The site on acylphosphatase targeted in this run posed a mixed chemical problem. It was largely helical, with methionine and aromatic side chains lying among lysine, arginine and glutamate, so a binder had to cover greasy surface while accommodating charges of both signs. The binder was a nanobody, and a script chose edits to the best design so far, called the template. All structures were computed, and every effect on binding reflects how a structure prediction model judged the interface, with nothing measured.

Target sequence: MSDQRIHIFVTGKVQGVFFRQTLKTMAEKNNIFGWVKNLKDGRVEAVLEGNQEKISRMIEWSHGGPPNAQVEDVEIRNETFIGEFSKFDVLY

Starting nanobody: QVQLAETGGGLVQPGGARTLSCAASESIDSFFIMGWYRQAPGKPRELVAEISNRGLIIYGDSLKGRFTISRDNAANTVNLQMNNLAPEDTALYYCNAERFSGVDIYDYWGQGTQVTVSS

The two are predicted to dock like this:
């Protein structure tokens, strides 16, 4: 299909469990560009751009997260694909 | 050390069906995702289907509706049911598994099983 852009917010026990670092590893393997960061309210926020099939894979992973995470919710906002990113960054 | 063994390949007539099976040397629940890829001569390897340890299924774009992937935890296999096979489905079919170790992802591949659809 085509390229997709999503903006997600992950709620749960998702900080301090390597969520951002593992999401970056997944993104790089799947040619997904964008960023991920921890929010002060305890959530993780990310923007992902890439192939629609690979984006679906990223969303599926996000619902489980790394082994020590306890993901309660993944809020997904579809956005117009821009193609503005050339890498995937962990923001601090 | 992880071994994936594919079975079920062979020669099949157009319109026929086949089930491929991938047996893993470790619990299939230990892999985030397992799946089937195929490679025809002169073409890049492409995703056929994959299934996560949470049950999400993703099919390759060109394969919708004819192939079904499933997990069999009792047999510790991931299976690909292929229906209505055509000559363009002729390829070497590989089992793949991905697992995290820390923040890294490791890929494991089987040796492949040939499916040949006679014209």
């Amino acid at each position: 299909m085509s390229d997709q852009r999503i903006h997600i917010f992950v709620t749960g026990k998702v900080q301090g469990v390597f969520f951002r670092q593992t999401l970056k590893t997944m993104a790089e393997k799947n040619n997904i560009f964008g960023w991920v960061k921890n929010l002060k309210d305890g959530r993780v926020e990310a923007v992902l751009e890439g192939n629609q099939e690979k984006i679906s894979r990223m969303i599926e992973w996000s619902h489980g997260g790394p082994p020590n995470a306890q993901v309660e919710d993944v809020e997904i906002r579809n956005e117009t694909f821009i193609g503005e990113f050339s890498k995937f960054d962990v923001l601090y | 050390q992880v071994q994936l063994a594919e079975t079920g390949g062979g020669l099949v007539q157009p319109g026929g069906a086949r089930t491929l099976s991938c047996a893993a040397s470790e619990s299939i629940d230990s892999f985030f995702i397992m799946g089937w890829y195929r490679q025809a001569p002169g073409k890049p390897r492409e995703l056929v289907a994959e299934i996560s340890n949470r049950g999400l299924i993703i099919y390759g774009d060109s394969l919708k509706g004819r192939f079904t992937i499933s997990r069999d935890n009792a047999a510790n296999t991931v299976n690909l049911q292929m229906n209505n096979l055509a000559p363009e489905d002729t390829a070497l079919y590989y089992c793949n598994a991905e697992r995290f170790s820390g923040v890294d992802i490791y890929d494991y591949w089987g040796q492949g099983t040939q499916v040949t659809v006679s014209s």

Residues are numbered sequentially along each chain, without an antibody numbering scheme. At the start, the nanobody's CDR1 lay against the target's Met26, Arg57 and Trp61, and CDR2 gathered around the target's Glu60. CDR3 ran along the target helix bearing Thr22, Thr25 and Lys29.

## Round 1: position 103

Tryptophan in place of Val103, in CDR3, reduced predicted binding. The valine had touched the target's Phe18 and Gln21, with its backbone hydrogen-bonded to Thr25. The variant could not be placed reliably on the target, perhaps because the indole was too bulky here. The starting design remained the template.

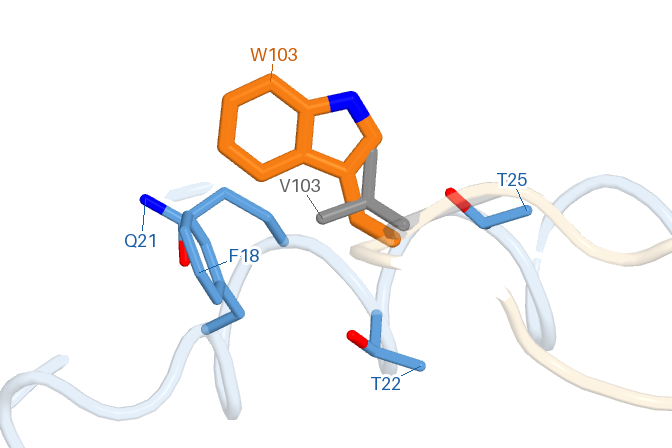
Tryptophan in place of Val103 near Phe18, Gln21, Thr22 and Thr25, with the old side chain gray, the new one orange and target residues blue. Only one of the repeated predictions is pictured each time, with dashes for its possible hydrogen bonds; the description keeps to bonds found in a majority of the models.

## Round 2: positions 56 and 58

With arginine in place of Leu56 and phenylalanine in place of Ile58, both in CDR2, computed binding went up sharply. The isoleucine had only grazed the target, whereas the ring lay across its Ser56, Arg57 and Glu60. Arginine, like leucine, rested against the target's Glu60, but brought a complementary charge. Better coverage and better electrostatics may both have contributed, and the pair entered the template.

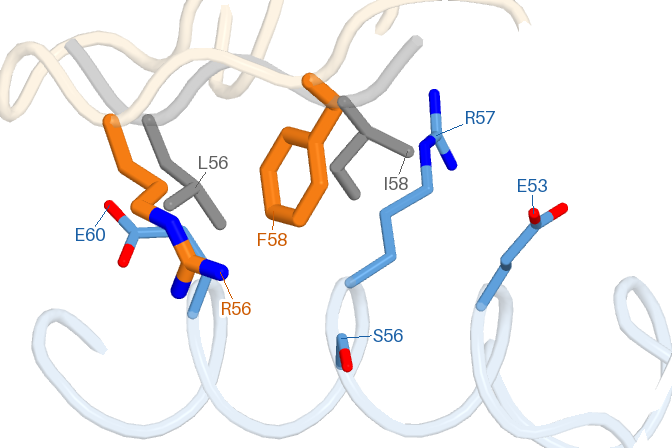
Arginine at 56 and phenylalanine at 58, with the target's Glu53, Ser56, Arg57 and Glu60.

## Round 3: positions 52, 100 and 107

Arginine in place of Ser52, serine in place of Phe100 and threonine in place of Asp107 were together predicted to be strongly deleterious. In the template, Ser52 hydrogen-bonded to the target's Glu60, Phe100 covered its Thr22, Thr25, Met26 and Trp61, and Asp107 paired with its Lys29. No dependable pose emerged, and any of these changes could have been responsible.

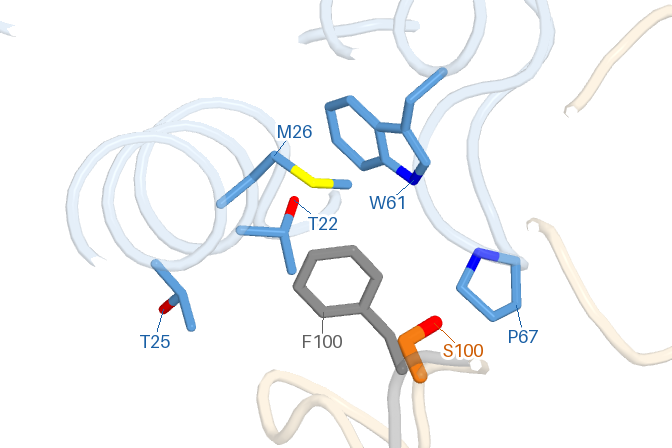
Serine in place of Phe100, laid onto the template's pose by the target's Thr22, Thr25, Met26 and Trp61.

## Round 4: positions 32, 54 and 104

Predicted binding fell steeply with glutamate in place of Phe32 and serines in place of Arg54 and Asp104. Phe32 had lain against the target's Met26, Arg57, Glu60 and Trp61, and Arg54 had formed a salt bridge with Glu60; Asp104 had no stable contact. The variant's position was uncertain. Adding an acid near the target's glutamate while removing a base plausibly spoiled the charge match.

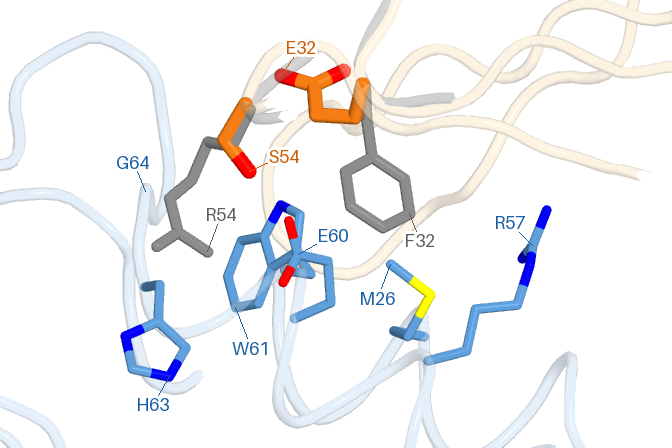
Glutamate at 32 and serine at 54, laid onto the template's pose near the target's Met26, Glu60, Trp61 and His63.

## Round 5: position 56

Asparagine in place of Arg56 was expected to reduce affinity. It stayed against the target's Glu60 and even gained a hydrogen bond to it, but the binder's Phe58 lost contact with the target's Arg57, and Phe100 with Thr25. A short neutral donor apparently did not make up for a long, positive side chain.

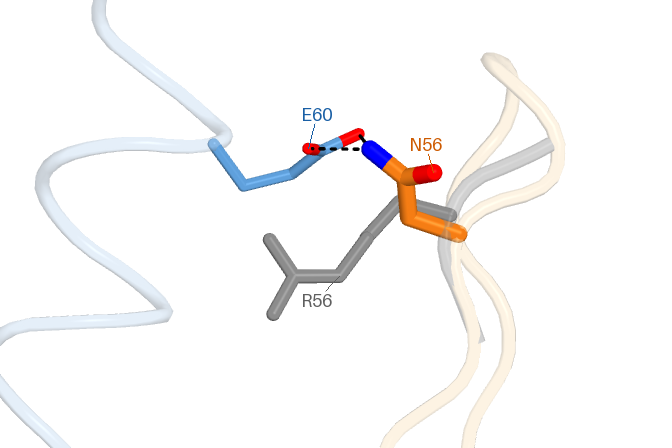
Asparagine in place of Arg56, beside the target's Glu60.

## Round 6: positions 56 and 102

Computed binding went down with serine in place of Arg56 and lysine in place of Gly102. Serine also hydrogen-bonded to the target's Glu60, and the binder's Phe100 again lost the target's Thr25. The lysine, like the glycine, merely brushed the target's Thr22. This resembled round 5, although the lysine's share could not be separated.

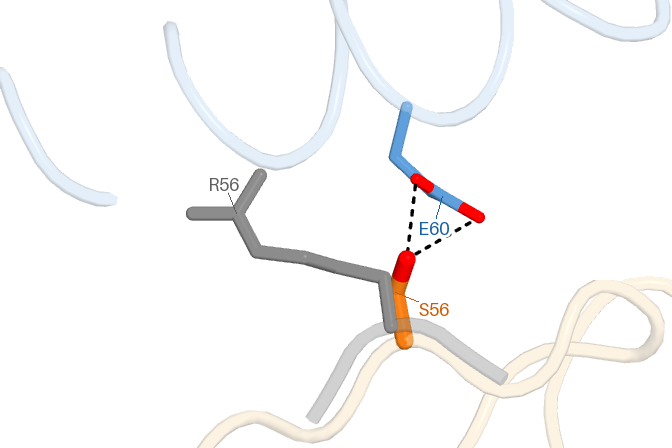
Serine in place of Arg56, beside the target's Glu60.

## Round 7: position 54

Valine in place of Arg54 greatly reduced predicted binding and left no convincing pose. The arginine had lain against the target's Glu60 and His63 and made a salt bridge with the former. Valine had neither the reach nor the charge for that role. As a lone edit, it showed how heavily the modelled interface depended on this CDR2 position.

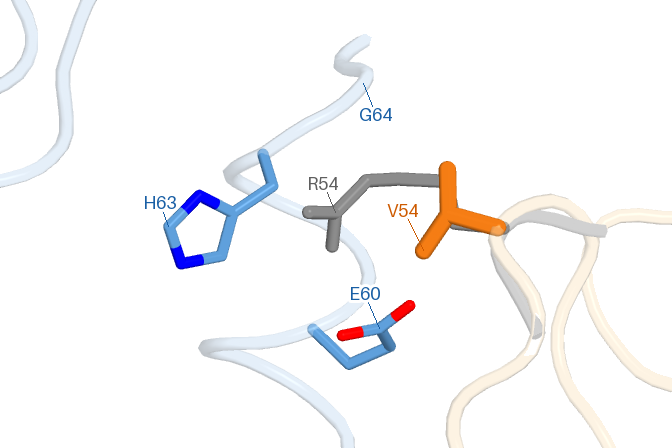
Valine in place of Arg54, laid onto the template's pose near the target's Glu60, His63 and Gly64.

## Round 8: positions 32 and 105

Glutamine in place of Phe32 and serine in place of Ile105 were expected to reduce affinity severely. The old side chains had approached the target's Met26 from CDR1 and CDR3, with Phe32 also meeting Trp61 and Ile105 meeting Thr25 and Lys29. The variant had no well-defined placement, probably because polar groups made poor cover for this nonpolar surface.

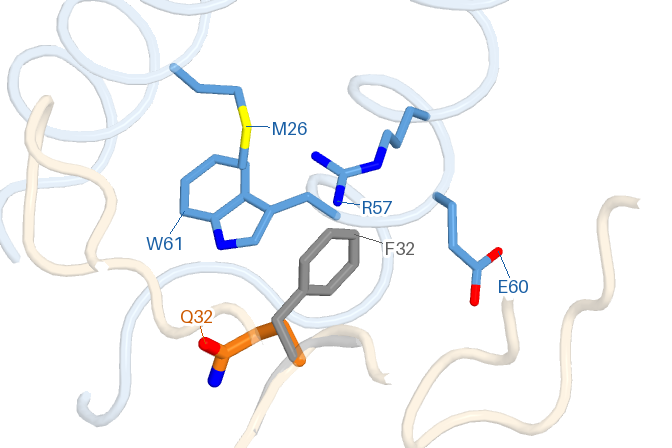
Glutamine in place of Phe32, laid onto the template's pose by the target's Met26, Arg57, Glu60 and Trp61.

## Round 9: positions 52 and 100

With histidine in place of Ser52 and asparagine in place of Phe100, computed binding dropped a long way. Histidine touched the target's Glu60 without the serine's hydrogen bond. Asparagine hydrogen-bonded to the target's Trp61 and reached Pro67, but left Thr22, Thr25 and Met26. The binder's Arg56 gained a salt bridge to Glu60 as Phe32 withdrew from it. The new polar contacts seemingly could not repay these losses.

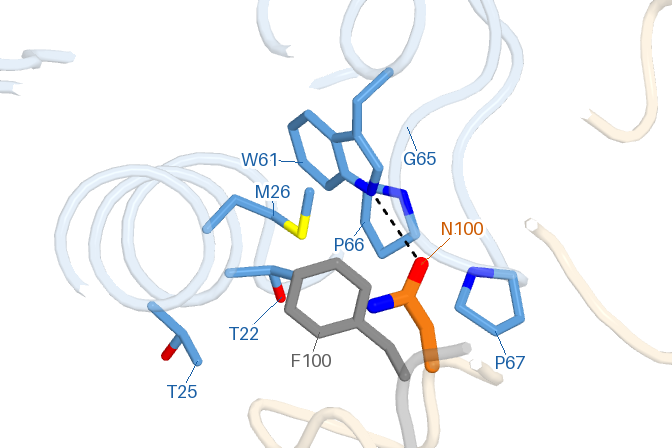
Asparagine in place of Phe100, with the target's Thr22, Thr25, Met26, Trp61 and Pro67.

## Round 10: position 33

Tyrosine in place of Ile33, in CDR1, improved predicted binding. Isoleucine had touched only the target's Arg57. Tyrosine kept that contact, extended to Glu60 and hydrogen-bonded to the Arg57 backbone. Either the broader side chain or the new bond could have explained the gain, and the edit was carried forward.

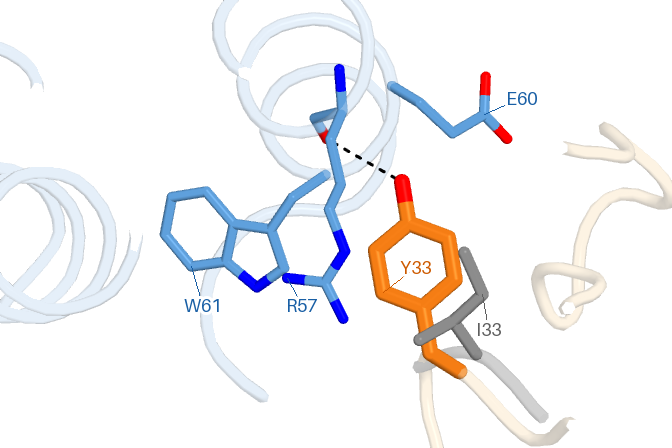
Tyrosine in place of Ile33, with the target's Arg57, Glu60 and Trp61.

## Round 11: positions 54 and 98

Glycine in place of Arg54, combined with asparagine in place of Glu98, was predicted to be highly deleterious. The edits removed the charges that had paired position 54 with the target's Glu60, and position 98 with its Lys29 and Arg57. The complex could not be modelled with confidence. Since replacing Arg54 alone had been so costly, this said little about Glu98.

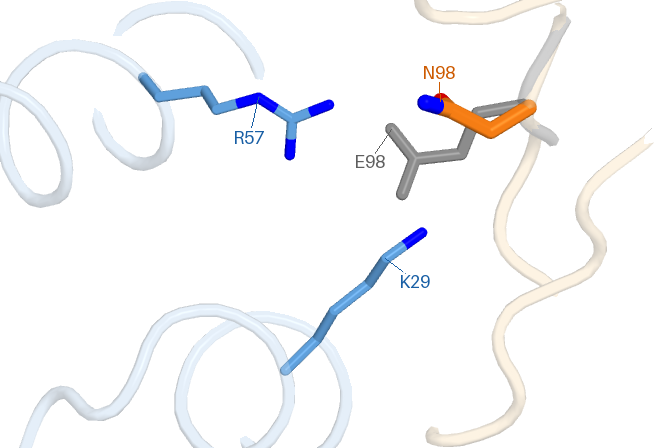
Asparagine in place of Glu98, laid onto the template's pose near the target's Lys29 and Arg57.

## Round 12: positions 54 and 58

Aspartate in place of Arg54 and tyrosine in place of Phe58 sent computed binding far down, with no trustworthy pose. Aspartate put a negative charge where the target's Glu60 had met a positive one, making repulsion a likely cause. That obscured whether a hydroxyl was tolerated on the ring covering the target's Ser56, Arg57 and Glu60.

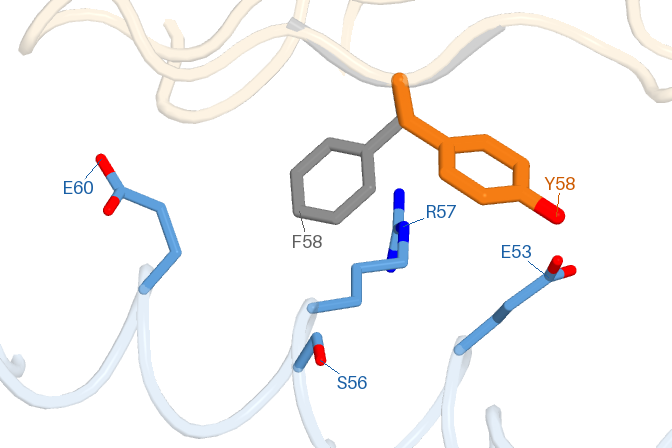
Tyrosine in place of Phe58, laid onto the template's pose by the target's Glu53, Ser56, Arg57 and Glu60.

## Round 13: position 50

Predicted binding was reduced by isoleucine in place of Glu50, in CDR2. Isoleucine still touched the target's Arg57 but could not form the glutamate's salt bridge, and the bridge from the binder's Glu98 to that arginine disappeared too. Glu50 may have held the guanidinium group where both acids could reach it.

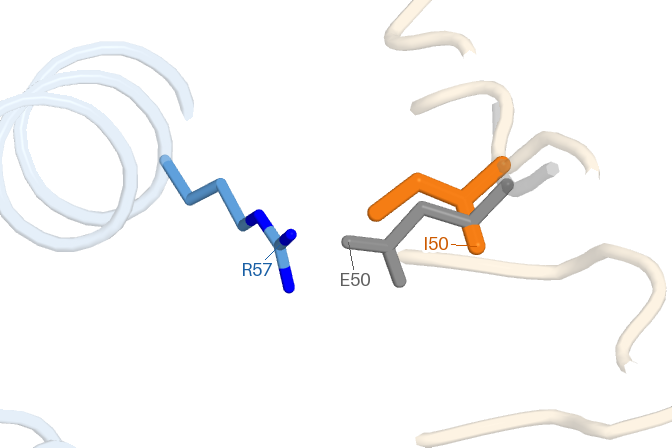
Isoleucine in place of Glu50, beside the target's Arg57.

## Round 14: positions 33, 57 and 105

Phenylalanine in place of Tyr33, lysine in place of Ile57 and leucine in place of Ile105 were expected to enhance affinity, and all were adopted. Phe33 gave up the hydrogen bond but added the target's Trp61 to Arg57 and Glu60, suggesting that the ring mattered more than the hydroxyl. Leu105 kept the isoleucine's partners, and neither residue at the binder's position 57 made steady contact. Elsewhere, Phe32 reached the target's Gly64 and Phe100 its Pro67, while Val103 lost Gln21, Thr22 and the bond to Thr25. No single edit could be credited.

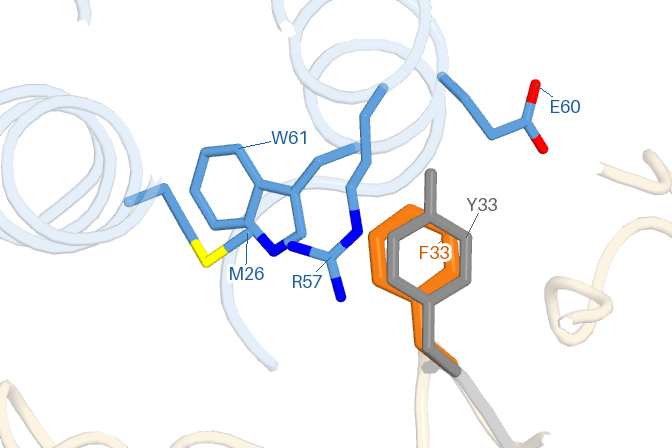
Phenylalanine in place of Tyr33, with the target's Met26, Arg57, Glu60 and Trp61.

## Round 15: positions 33, 54 and 103

Computed binding fell heavily with glutamate in place of Phe33, tyrosine in place of Arg54 and isoleucine in place of Val103. No reliable pose was found. As in round 4, an acid replaced a ring next to the target's Glu60 and Trp61 while Glu60 lost its charged partner. The modest change at 103, where valine had touched the target's Phe18, could not be judged separately.

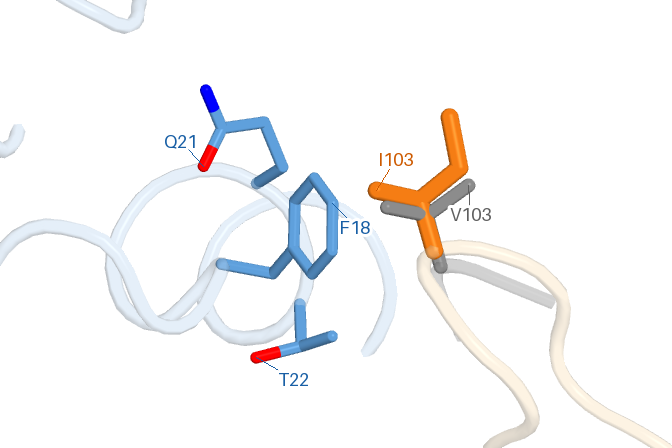
Isoleucine in place of Val103, with the target's Phe18, Gln21 and Thr22.

## Round 16: positions 100 and 105

Tyrosine in place of Phe100 and methionine in place of Leu105 were predicted to be very deleterious. Tyrosine retained the target's Thr22, Met26 and Trp61 but lost Thr25 and Pro67, and methionine kept Lys29 but left Thr25 and Met26. The binder's Gly102 and Val103 gained backbone hydrogen bonds to the target's threonines, yet Phe32 lost Gly64 and Phe33 lost Trp61. Even conservative substitutions appeared to upset a closely fitted hydrophobic cluster.

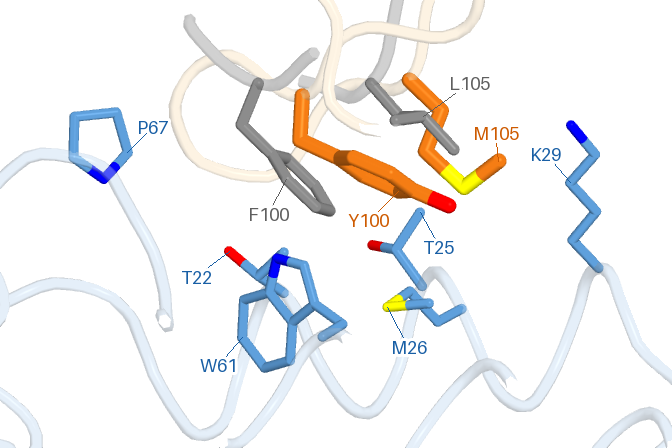
Tyrosine at 100 and methionine at 105, with the target's Thr22, Thr25, Met26, Lys29, Trp61 and Pro67.

## Round 17: position 56

Lysine in place of Arg56 left predicted binding essentially unchanged, and the template kept its arginine. Both lay against the target's Glu60. Set beside asparagine and serine, this suggested that length and positive charge counted for more than the guanidinium group itself.

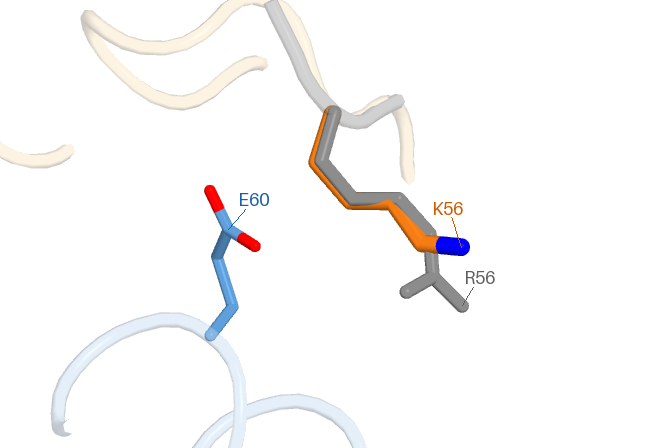
Lysine in place of Arg56, beside the target's Glu60.

## Round 18: positions 54, 56 and 58

Asparagines in place of Arg54 and Arg56, with tryptophan in place of Phe58, were expected to lower affinity greatly. Both amides hydrogen-bonded to the target's Glu60, but the salt bridge and the His63 contact were gone. Tryptophan lost the target's Ser56, and the binder's Phe32 lost Gly64. Neutral donors again seemed poor substitutes for positive charge, though the larger ring may have contributed.

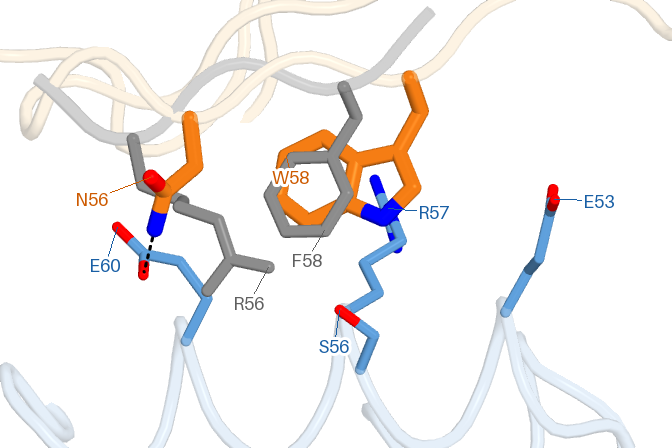
Asparagine at 56 and tryptophan at 58, with the target's Glu53, Ser56, Arg57 and Glu60.

## Round 19: positions 54, 56 and 98

Tyrosine in place of Arg54, asparagine in place of Arg56 and glutamine in place of Glu98 markedly reduced predicted binding. Tyr54 lay against the target's His63 and hydrogen-bonded to the Gly64 backbone, while Asn56 bonded to Glu60 and Gln98 to Arg57. However, the salt bridges from positions 54 and 98 vanished. The binder's Phe32 traded Glu60 and Gly64 for Met26, and Phe33 left Trp61. Hydrogen bonds apparently could not replace the ion pairs.

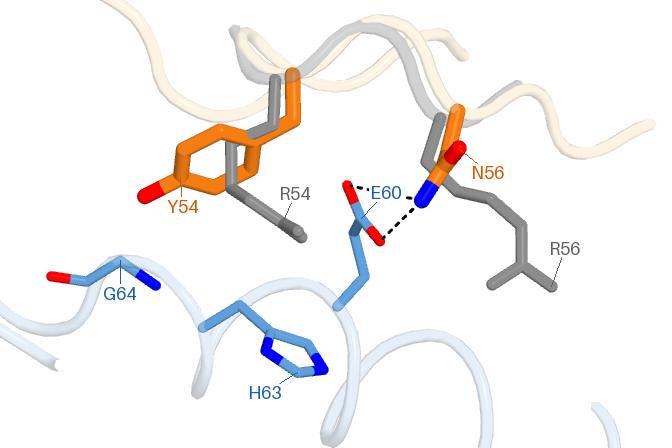
Tyrosine at 54 and asparagine at 56, with the target's Glu60, His63 and Gly64.

## The resulting design

The best design came from round 14, carrying Phe33, Arg56, Lys57, Phe58 and Leu105. Its interface was confidently modelled, and its predicted binding was far better than at the start.

Final nanobody: QVQLAETGGGLVQPGGARTLSCAASESIDSFFFMGWYRQAPGKPRELVAEISNRGRKFYGDSLKGRFTISRDNAANTVNLQMNNLAPEDTALYYCNAERFSGVDLYDYWGQGTQVTVSS

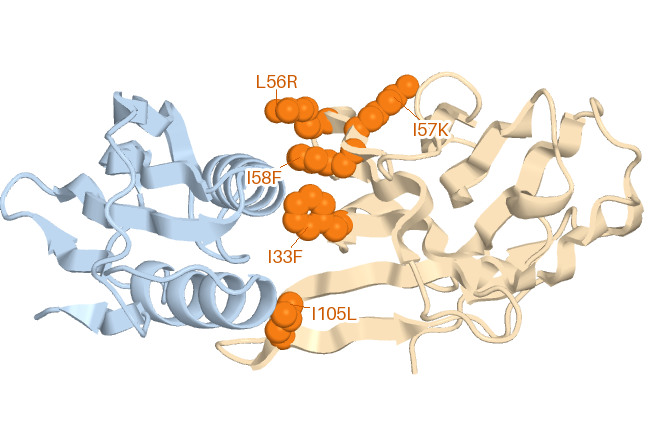
The final complex, with the target pale blue, the binder pale orange and side chains that differ from the start as orange spheres.

## What the target wants

The predictions favored a hydrophobic cluster flanked by matched charges. Phenylalanines at binder positions 32, 33 and 100 met the target's Trp61, Phe100 and Leu105 covered its Thr25 and Met26, and Phe58 lay across its Ser56, Arg57 and Glu60. Of these positions, only 33 was tested alone, and there an aromatic ring was preferred to isoleucine.

Around the target's Glu60, the predictions favored arginine at 54, arginine or lysine at 56, and retaining the small hydrogen-bonding Ser52. The target's Arg57 and Lys29 were matched by the binder's Glu50, Glu98 and Asp107, with the clearest evidence for Glu50.

The changes to avoid, by these computations, were replacing Arg54, putting polar or acidic side chains into the hydrophobic cluster, and placing tryptophan at 103. New hydrogen bonds repeatedly failed to rescue predicted binding when they came at the expense of charge complementarity or nonpolar contact.